# Around an arginine: how a small helical binder meets FliT

An arginine stands out on the FliT surface where this binder sits. Acidic residues lie four positions before and after it in the sequence, and oily side chains crowd close by, so a partner here has to satisfy charge and grease together. FliT is a bacterial chaperone involved in building the flagellum.

The target, FliT: MSLVLQRIQETREALVKALAERDWGSIAELDLACRACMEDVLNEASVDEDALRSNLEELLHVYRQLLETAMAERQAIVDEMQHLQQAQNAAKVYHLFG

The starting binder: QKKRIVARYSRFDFPQIRLDYRMIIIEAFLKVLSDEDGDSEETKAILKGLFKIDEAMREKMEEEEEKAEEEEEEEEEDA

Predicted complex (target, then binder):
Amino acid sequence: MSLVLQRIQETREALVKALAERDWGSIAELDLACRACMEDVLNEASVDEDALRSNLEELLHVYRQLLETAMAERQAIVDEMQHLQQAQNAAKVYHLFG
Amino acid sequence: QKKRIVARYSRFDFPQIRLDYRMIIIEAFLKVLSDEDGDSEETKAILKGLFKIDEAMREKMEEEEEKAEEEEEEEEEDA
């Protein structure tokens, strides 16, 4: 088994763990590690293409989950901010008339 | 409460654009692996180009983060 393929697999497993914990700082570092691994694959003269394809497909699936989770969390924060602003605006109007 | 929500929002160190770009690179890699064309040199050049663009984006994002930190300090001083 190629060392670079083992690193990709280990990095993918670490990403799944970090996502479960919502540890975005670790995810950012792991993303840089993933890029480094993919660059190393380009420098390898011989890599099992079937194994590489399988690892990349699994990695892509994890990245889709990362993106969906990040989008959902950002939207929840945006929604919360909008509700607070609406409540503040209503309170301001009430004080003007009360 | 507004400060707590803003603090939560700014804790995302991992922008959505970075995730999108990583997926584009992975998809390009998979497409190259599926291509039965025999020109592996052209294939590697395309992938290297994508990695160079990604590196340039990371450097630009680091510049923007440094700039945002400077602006945040100025806003705190004014407030």
């Amino acid at each position: 088994m190629s060392l670079v393929l083992q690193r990709i697999q280990e990095t993918r497993e670490a990403l799944v763990k970090a996502l479960a914990e919502r540890d975005w700082g670790s995810i950012a570092e792991l993303d840089l590690a993933c890029r480094a691994c993919m660059e190393d694959v380009l420098n390898e003269a011989s890599v099992d293409e079937d194994a590489l394809r399988s690892n990349l497909e699994e990695l892509l699936h994890v990245y889709r989950q990362l993106l969906e989770t990040a989008m959902a969390e950002r939207q929840a924060i945006v929604d919360e901010m909008q509700h607070l602003q609406q409540a503040q605006n209503a309170a301001k109007v009430y004080h003007l008339f009360g | 409460q507004k400060k707590r929500i803003v603090a939560r929002y700014s804790r995302f160190d991992f922008p959505q654009i970075r995730l999108d770009y990583r997926m584009i690179i992975i998809e390009a890699f998979l497409k190259v692996l599926s291509d039965e064309d025999g020109d592996s040199e052209e294939t590697k050049a395309i992938l290297k180009g994508l990695f160079k663009i990604d590196e340039a984006m990371r450097e630009k994002m680091e510049e923007e983060e440094e700039k945002a930190e400077e602006e945040e300090e100025e806003e705190e001083e004014d407030a």

The arginine is Arg35 of the target, and its acidic neighbors are Asp31 and Glu39. The binder is a 79-residue minibinder. Its helix 1 supplies most of the contacts, while helix 2 adds a smaller patch around Arg35 and Leu42 of the target. Every structure and every effect on binding described here was computed by a structure prediction model scoring the interface; none was measured.

Each round changes the template, meaning the best design so far. The template is replaced only when a round is predicted to improve on it.

## Helix 1 and the approach to Arg35

Carrying p.Lys2His, p.Asp13Asn, p.Glu27Val and p.Phe29Met, the binder is predicted to attach about as firmly as before, so the starting design stays the template. Lys2 only grazes the target's Leu84 and Gln88, and His2 loses even that. Residue 13 has no steady contact either way. Val27 still rests on Leu60, and Met29 keeps Phe29's four neighbors, Met38, Val41, Leu42 and Leu56. The likely reason for the tie is that one oily side chain replaces another at 29.

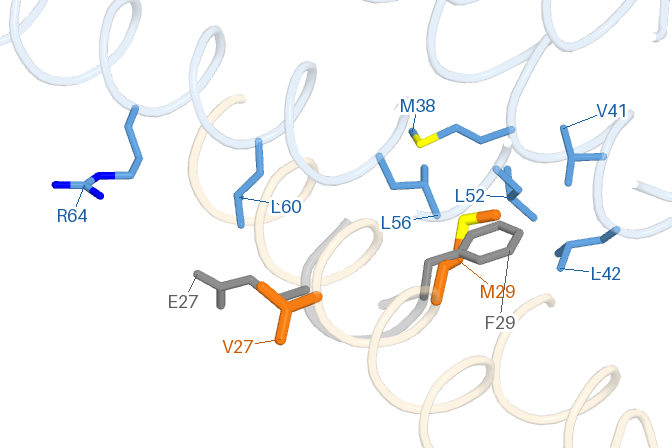
Close-up of p.Phe29Met and p.Glu27Val, with old side chains gray, new ones orange and the target's residues, including Met38, Leu56 and Leu60, in blue. Only one of the repeated predictions is pictured each time, with dashes for its possible hydrogen bonds; the text counts only contacts that most of the models share.

If you make p.Arg22Gln in this binder, predicted binding goes up, and the change is carried forward. Arg22, midway along helix 1, forms a salt bridge with the target's Asp31 but also sits close to Arg35, which has the same charge. Gln22 gives up the salt bridge and keeps its contacts with Arg35 and Tyr63. Relief from that repulsion probably outweighs the lost salt bridge.

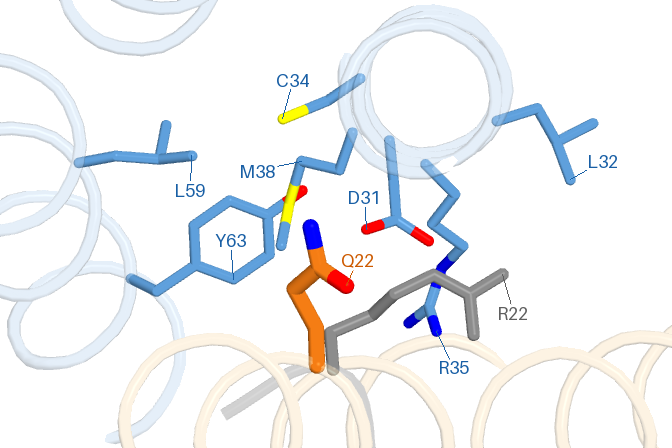
Close-up of p.Arg22Gln beside the target's Asp31, Arg35 and Tyr63.

The set p.Ile5Leu, p.Leu30Ile and p.Asp54Gln makes predicted binding stronger and joins the template. Near the start of helix 1, Leu5 adds Ile77 to the contacts with Glu80 and Met81. Ile30, further along, trades Arg53 for Leu60 while keeping Leu56 and Glu57. On helix 2, Gln54 still touches Arg35 but no longer has Asp54's salt bridge to it. The first two changes keep oily side chains in place, which may help, but the three came together and none can be credited alone.

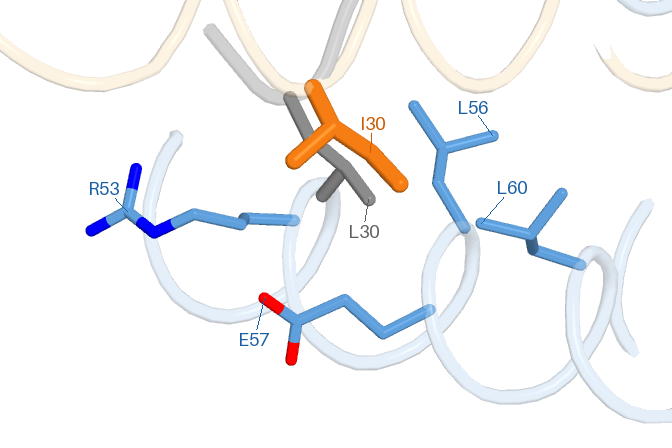
Close-up of p.Leu30Ile with the target's Arg53, Leu56, Glu57 and Leu60.

## The start of helix 1 and the face of helix 2

The next round makes one substitution, p.Lys2Met, and its predicted standing is far below the template, which is kept. In the template, Lys2 hydrogen-bonds to the target's Gln85 and Gln88. With Met2 the model finds no placement it trusts, so there are no new contacts to read. Methionine is a poor hydrogen-bonding partner for two glutamines, but that hardly accounts for so large a drop, especially as His2 did no net harm within its set.

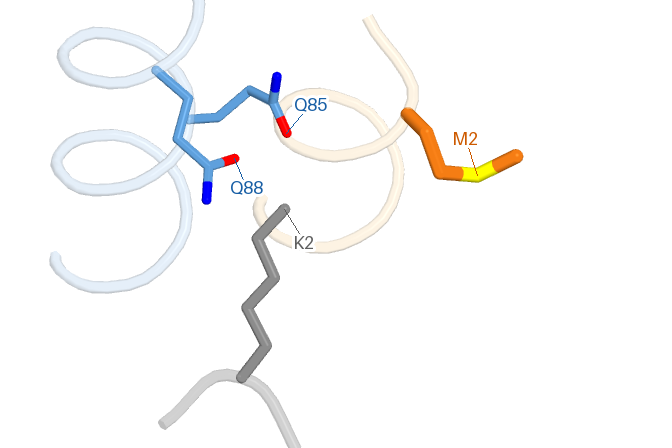
Close-up of p.Lys2Met, the variant laid onto the earlier design's pose, near the target's Gln85 and Gln88.

Carrying p.Arg8Gln, p.Ser40Tyr and p.Phe51Asn, the binder is predicted to attach less firmly, and the template stands. Arg8 rests on Ile77 and pairs with Glu80; Gln8 merely brushes Ile77. Tyr40, on helix 2, adds only a light touch on Leu42. Phe51 covers Met38, Glu39 and Leu42, whereas Asn51 hydrogen-bonds to Arg35 and Glu39 and leaves the oily pair uncovered. The likely cost is the lost salt bridge, the lost greasy contact, or both.

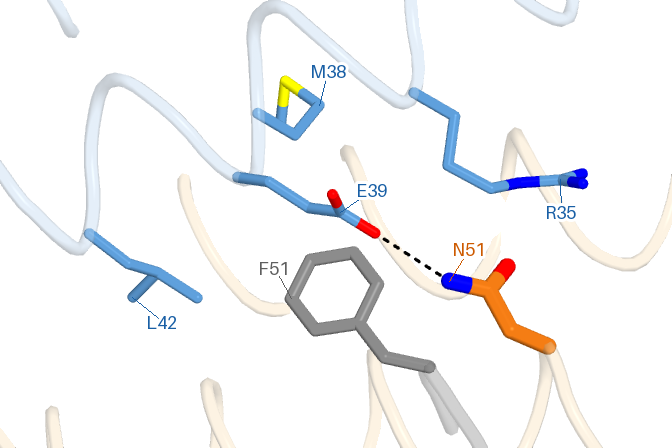
Close-up of p.Phe51Asn with the target's Arg35, Met38, Glu39 and Leu42.

## The middle of helix 1, by Tyr63 and Arg64

If you make p.Met23Ile in this binder, predicted binding goes down, so Met23 remains. That methionine lies against the target's Leu60, Tyr63, Arg64 and Leu67. Ile23 holds three of them but loses Arg64, probably because its side chain is shorter. Nearby, Arg18 gains a hydrogen bond to the backbone of Ala28, which does not rescue the prediction.

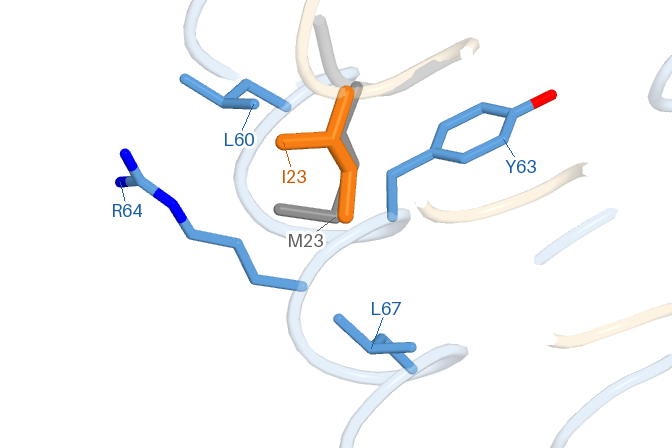
Close-up of p.Met23Ile with the target's Leu60, Tyr63, Arg64 and Leu67.

At the same position, p.Met23Leu makes predicted binding far weaker, and the template is unchanged. The model cannot place this variant with confidence, so the fate of the four contacts is unknown. Leucine is also shorter than methionine, which fits the direction of the result, though not its severity.

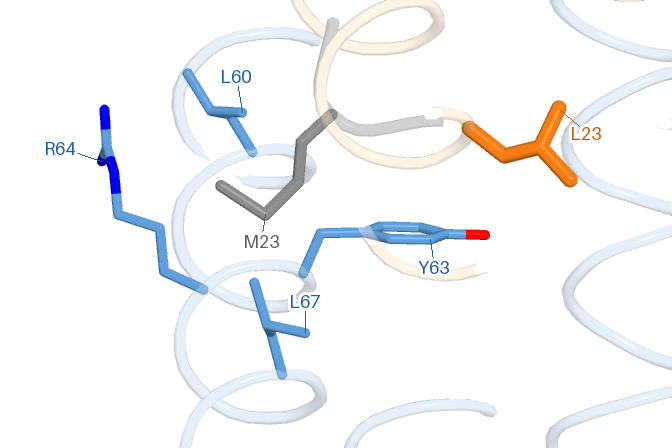
Close-up of p.Met23Leu, the variant laid onto the earlier design's pose, with the target's Leu60, Tyr63, Arg64 and Leu67.

## From Arg53 back to Trp24

Near the end of helix 1, p.Ser34Ala is the next substitution, and it is predicted to underperform the template, which is retained. Ser34 skims the target's Arg53, and Ala34 does the same. Elsewhere Gln22 drops Cys34 of the target while Leu47 picks up Leu42. These contacts do not explain the loss.

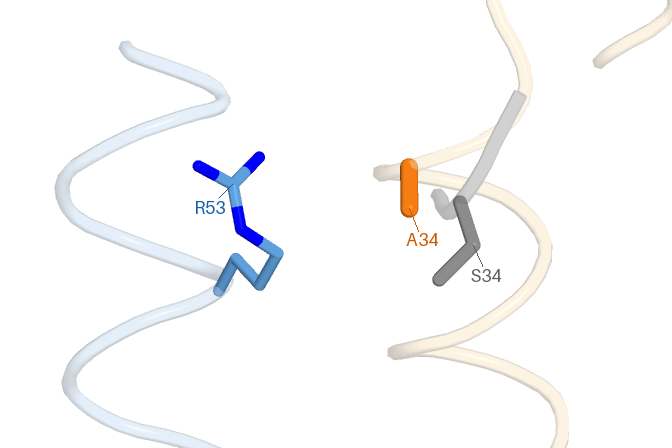
Close-up of p.Ser34Ala beside the target's Arg53.

Carrying p.Pro15Arg, p.Asp20Lys, p.Ser40Tyr and p.Thr43Ala, the binder is predicted to attach more firmly, and all four changes enter the template. Pro15 has no steady contact, while Arg15 lies against the target's Trp24. Lys20 settles on Leu67, which Asp20 only grazed. On helix 2, Tyr40 lightly touches Leu42 and residue 43 stays clear of the target. Gln22, itself unchanged, now hydrogen-bonds to Asp31's side chain and backbone. The longer side chains at 15 and 20 may help by reaching more of the target, but the set does not show which change matters.

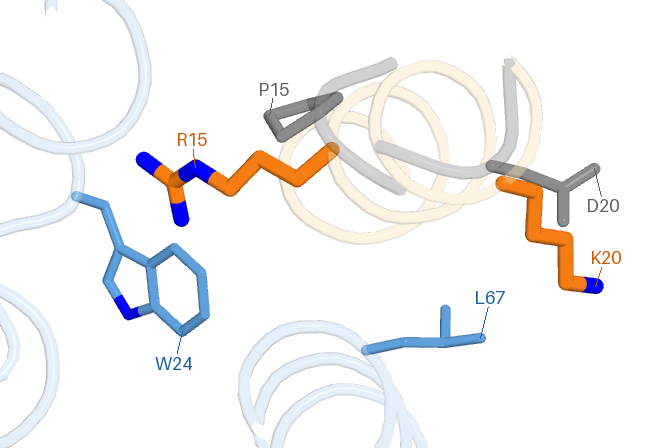
Close-up of p.Asp20Lys and p.Pro15Arg with the target's Trp24 and Leu67.

If you make p.Leu5Ala, p.Leu33Met and p.Gln54Gly in this binder, predicted binding goes down, and none is kept. Ala5 retains Met81 but loses Glu80. Met33 keeps Glu49 and Leu52, and its backbone hydrogen-bonds to Arg53. Gln54's hydrogen bond to Arg35 shrinks to a faint touch from Gly54, and Gln22 loses its bonds to Asp31. Smaller side chains at 5 and 54 probably leave too little to hold the target, though the shares cannot be separated.

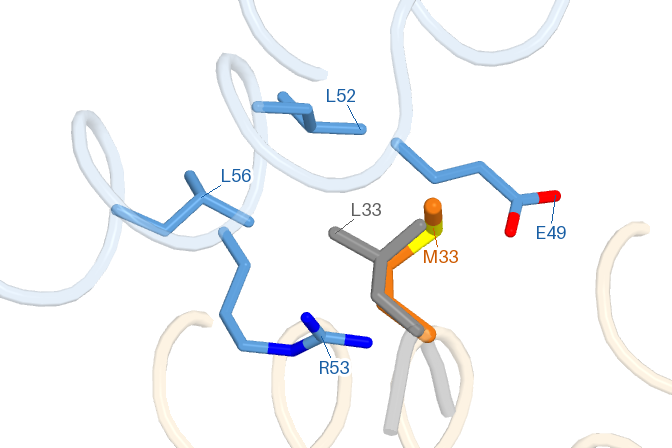
Close-up of p.Leu33Met with the target's Glu49, Leu52, Arg53 and Leu56.

On its own, p.Gln22Ile makes predicted binding weaker, so Gln22 stays. The glutamine hydrogen-bonds to Asp31 and rests on Tyr63. Ile22 instead gathers Cys34, Arg35, Met38 and Tyr63, more neighbors in all, but it cannot hydrogen-bond through its side chain. Losing that polar link to Asp31 is the likeliest cost.

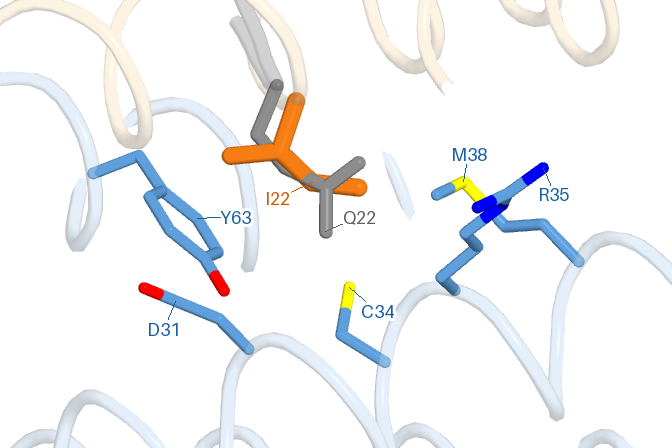
Close-up of p.Gln22Ile with the target's Asp31, Cys34, Arg35, Met38 and Tyr63.

The next set is p.Leu19Val, p.Phe29Leu and p.Leu33Tyr; its predicted standing matches the template, which is kept. Val19 holds Leu19's contacts with Tyr63, Leu66 and Leu67. Leu29 loses Val41 and Leu52 but keeps Met38, Leu42 and Leu56. Tyr33 keeps Glu49 and Leu52, reaches Val41 and Val47, and hydrogen-bonds to Arg53 through its backbone. The larger side chain at 33 may offset the smaller one at 29.

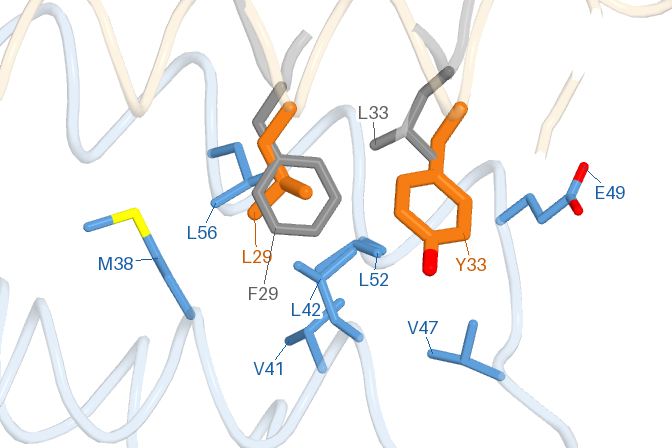
Close-up of p.Leu33Tyr and p.Phe29Leu with the target's Met38, Val41, Val47, Leu52 and Leu56.

Carrying p.Leu5Gln, p.Arg8Trp and p.Arg58Ala, the binder is predicted to attach less firmly, and the template holds. Leu5 loses Glu80 and Met81, Arg8 loses Ile77 and its salt bridge to Glu80, and Arg58 on helix 2 loses Leu32. None of the replacements makes steady contact. Arg18 gains a salt bridge with Asp31, but that probably cannot repay three emptied positions.

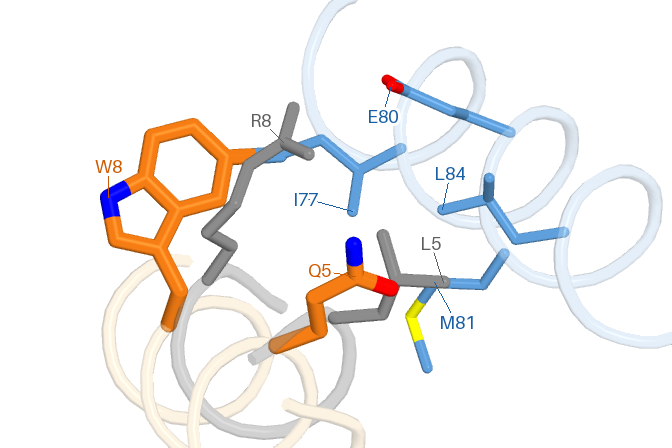
Close-up of p.Leu5Gln and p.Arg8Trp with the target's Ile77, Glu80, Met81 and Leu84.

## Helix 2 over Leu42

If you make p.Leu47Glu in this binder, predicted binding goes down sharply, and Leu47 is retained. Leu47 rests on the target's Leu42. Glu47 abandons it for a salt bridge with Arg35, but also comes close to Glu39, which is negative too. Gln22 loses its hydrogen bonds to Asp31 as well. The likely trouble is a charge replacing an oily contact and facing another of its own sign.

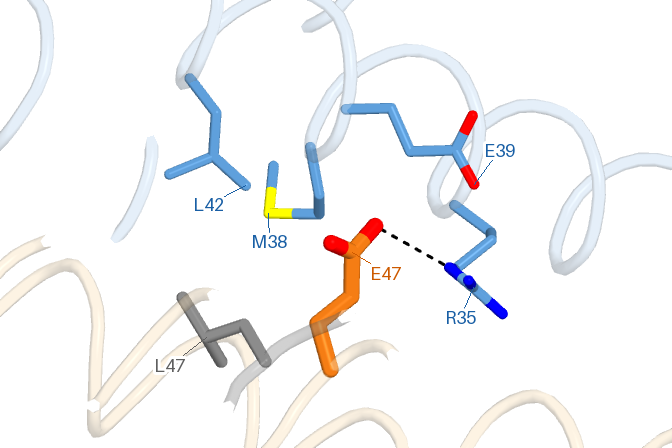
Close-up of p.Leu47Glu, the old binder laid onto the new pose, with the target's Arg35, Met38, Glu39 and Leu42.

## The Trp24 and Glu73 end

The set p.Phe12Trp, p.Gln22Met, p.Glu27Leu and p.Lys48Gly makes predicted binding no different, so the template stays. Trp12 keeps all of Phe12's neighbors: Trp24, Ala70, Glu73, Arg74 and Ile77. Met22 swaps the hydrogen bonds to Asp31 for Cys34, Arg35 and Met38. Leu27 stays on Leu60, while Gly48 loses Leu42. Gains and losses may cancel, but the set cannot show how.

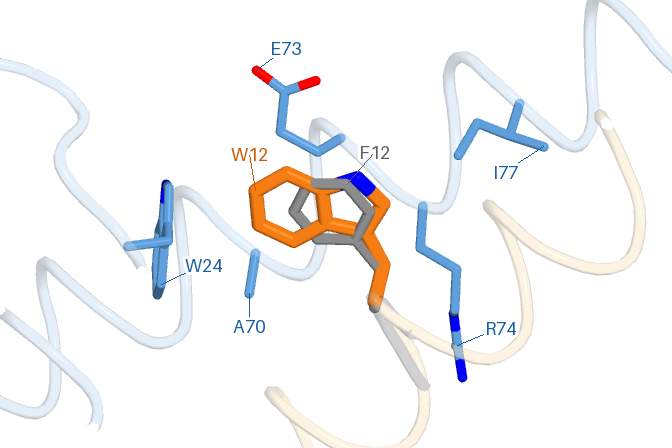
Close-up of p.Phe12Trp with the target's Trp24, Ala70, Glu73, Arg74 and Ile77.

Tried alone, p.Glu27Val is predicted to match the template, which is not replaced. Glu27 and Val27 both rest on Leu60, with no other contact altered. The unchanged contact is probably why the swap is neutral.

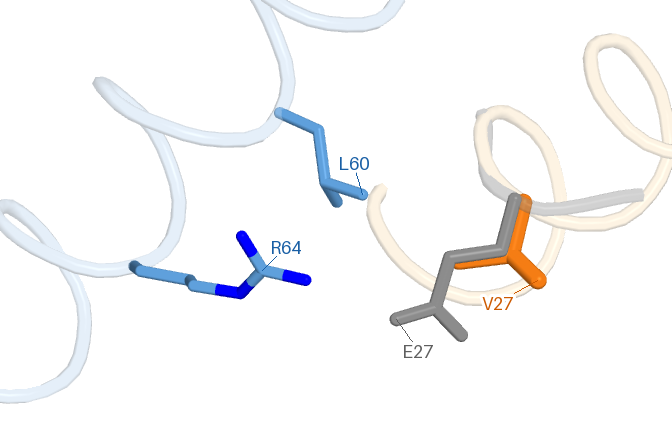
Close-up of p.Glu27Val with the target's Leu60 and Arg64.

Carrying p.Phe12Ala, the binder is predicted to attach more firmly, and the change is adopted. Phe12 touches five target residues, and Ala12 keeps only Arg74. Meanwhile Arg15 gains contact with Ala70 and a salt bridge with Glu73. The smaller side chain probably leaves room for Arg15 to make that charged pair.

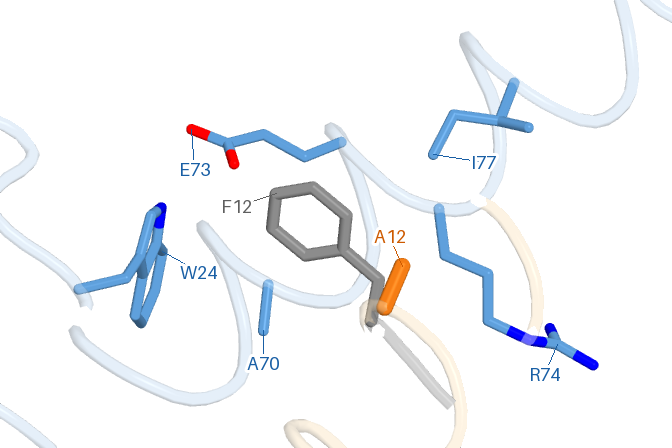
Close-up of p.Phe12Ala with the target's Trp24, Ala70, Glu73, Arg74 and Ile77.

## The finished interface and what FliT wants

This last template is the best design of the run, predicted to bind far better than the starting one.

The final binder: QKKRLVARYSRADFRQIRLKYQMIIIEAFIKVLSDEDGDYEEAKAILKGLFKIQEAMREKMEEEEEKAEEEEEEEEEDA

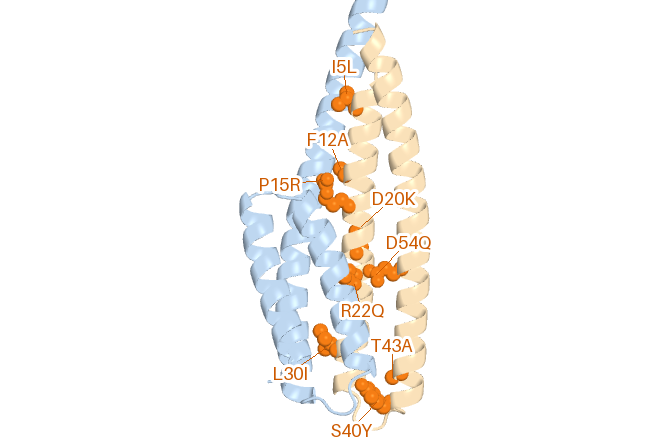
The whole final complex, target pale blue and binder pale orange, with the side chains that differ from the start as orange spheres.

The predictions favor a long, mostly oily helix 1. Met23 is its most sensitive tested position, since both shorter replacements lose ground. Positions 19, 29 and 33 appear to accept other oily or aromatic side chains, though the evidence comes from mixed sets. Position 27 is tolerant, and valine there is neutral even alone.

Around Arg35, the predictions favor an uncharged, polar side chain at 22. Glutamine beats both arginine and isoleucine, although methionine broke even in a set. Gln54 suits the same arginine, but only grouped changes tested it. On helix 2, Leu47 should stay oily over Leu42, and Phe51 probably should too.

Toward the start of helix 1, Lys2 is worth keeping, for reasons only partly clear. Leu5 and Arg8 look useful against Met81 and Glu80, again from grouped changes. A small residue at 12 is favored when Arg15 is there to meet Glu73. Ser34 also seems worth keeping, though its contacts do not say why.

What to avoid, on these predictions, is a positive charge at 22 facing Arg35, a negative one at 47 near Glu39, and a trimmed side chain at 23.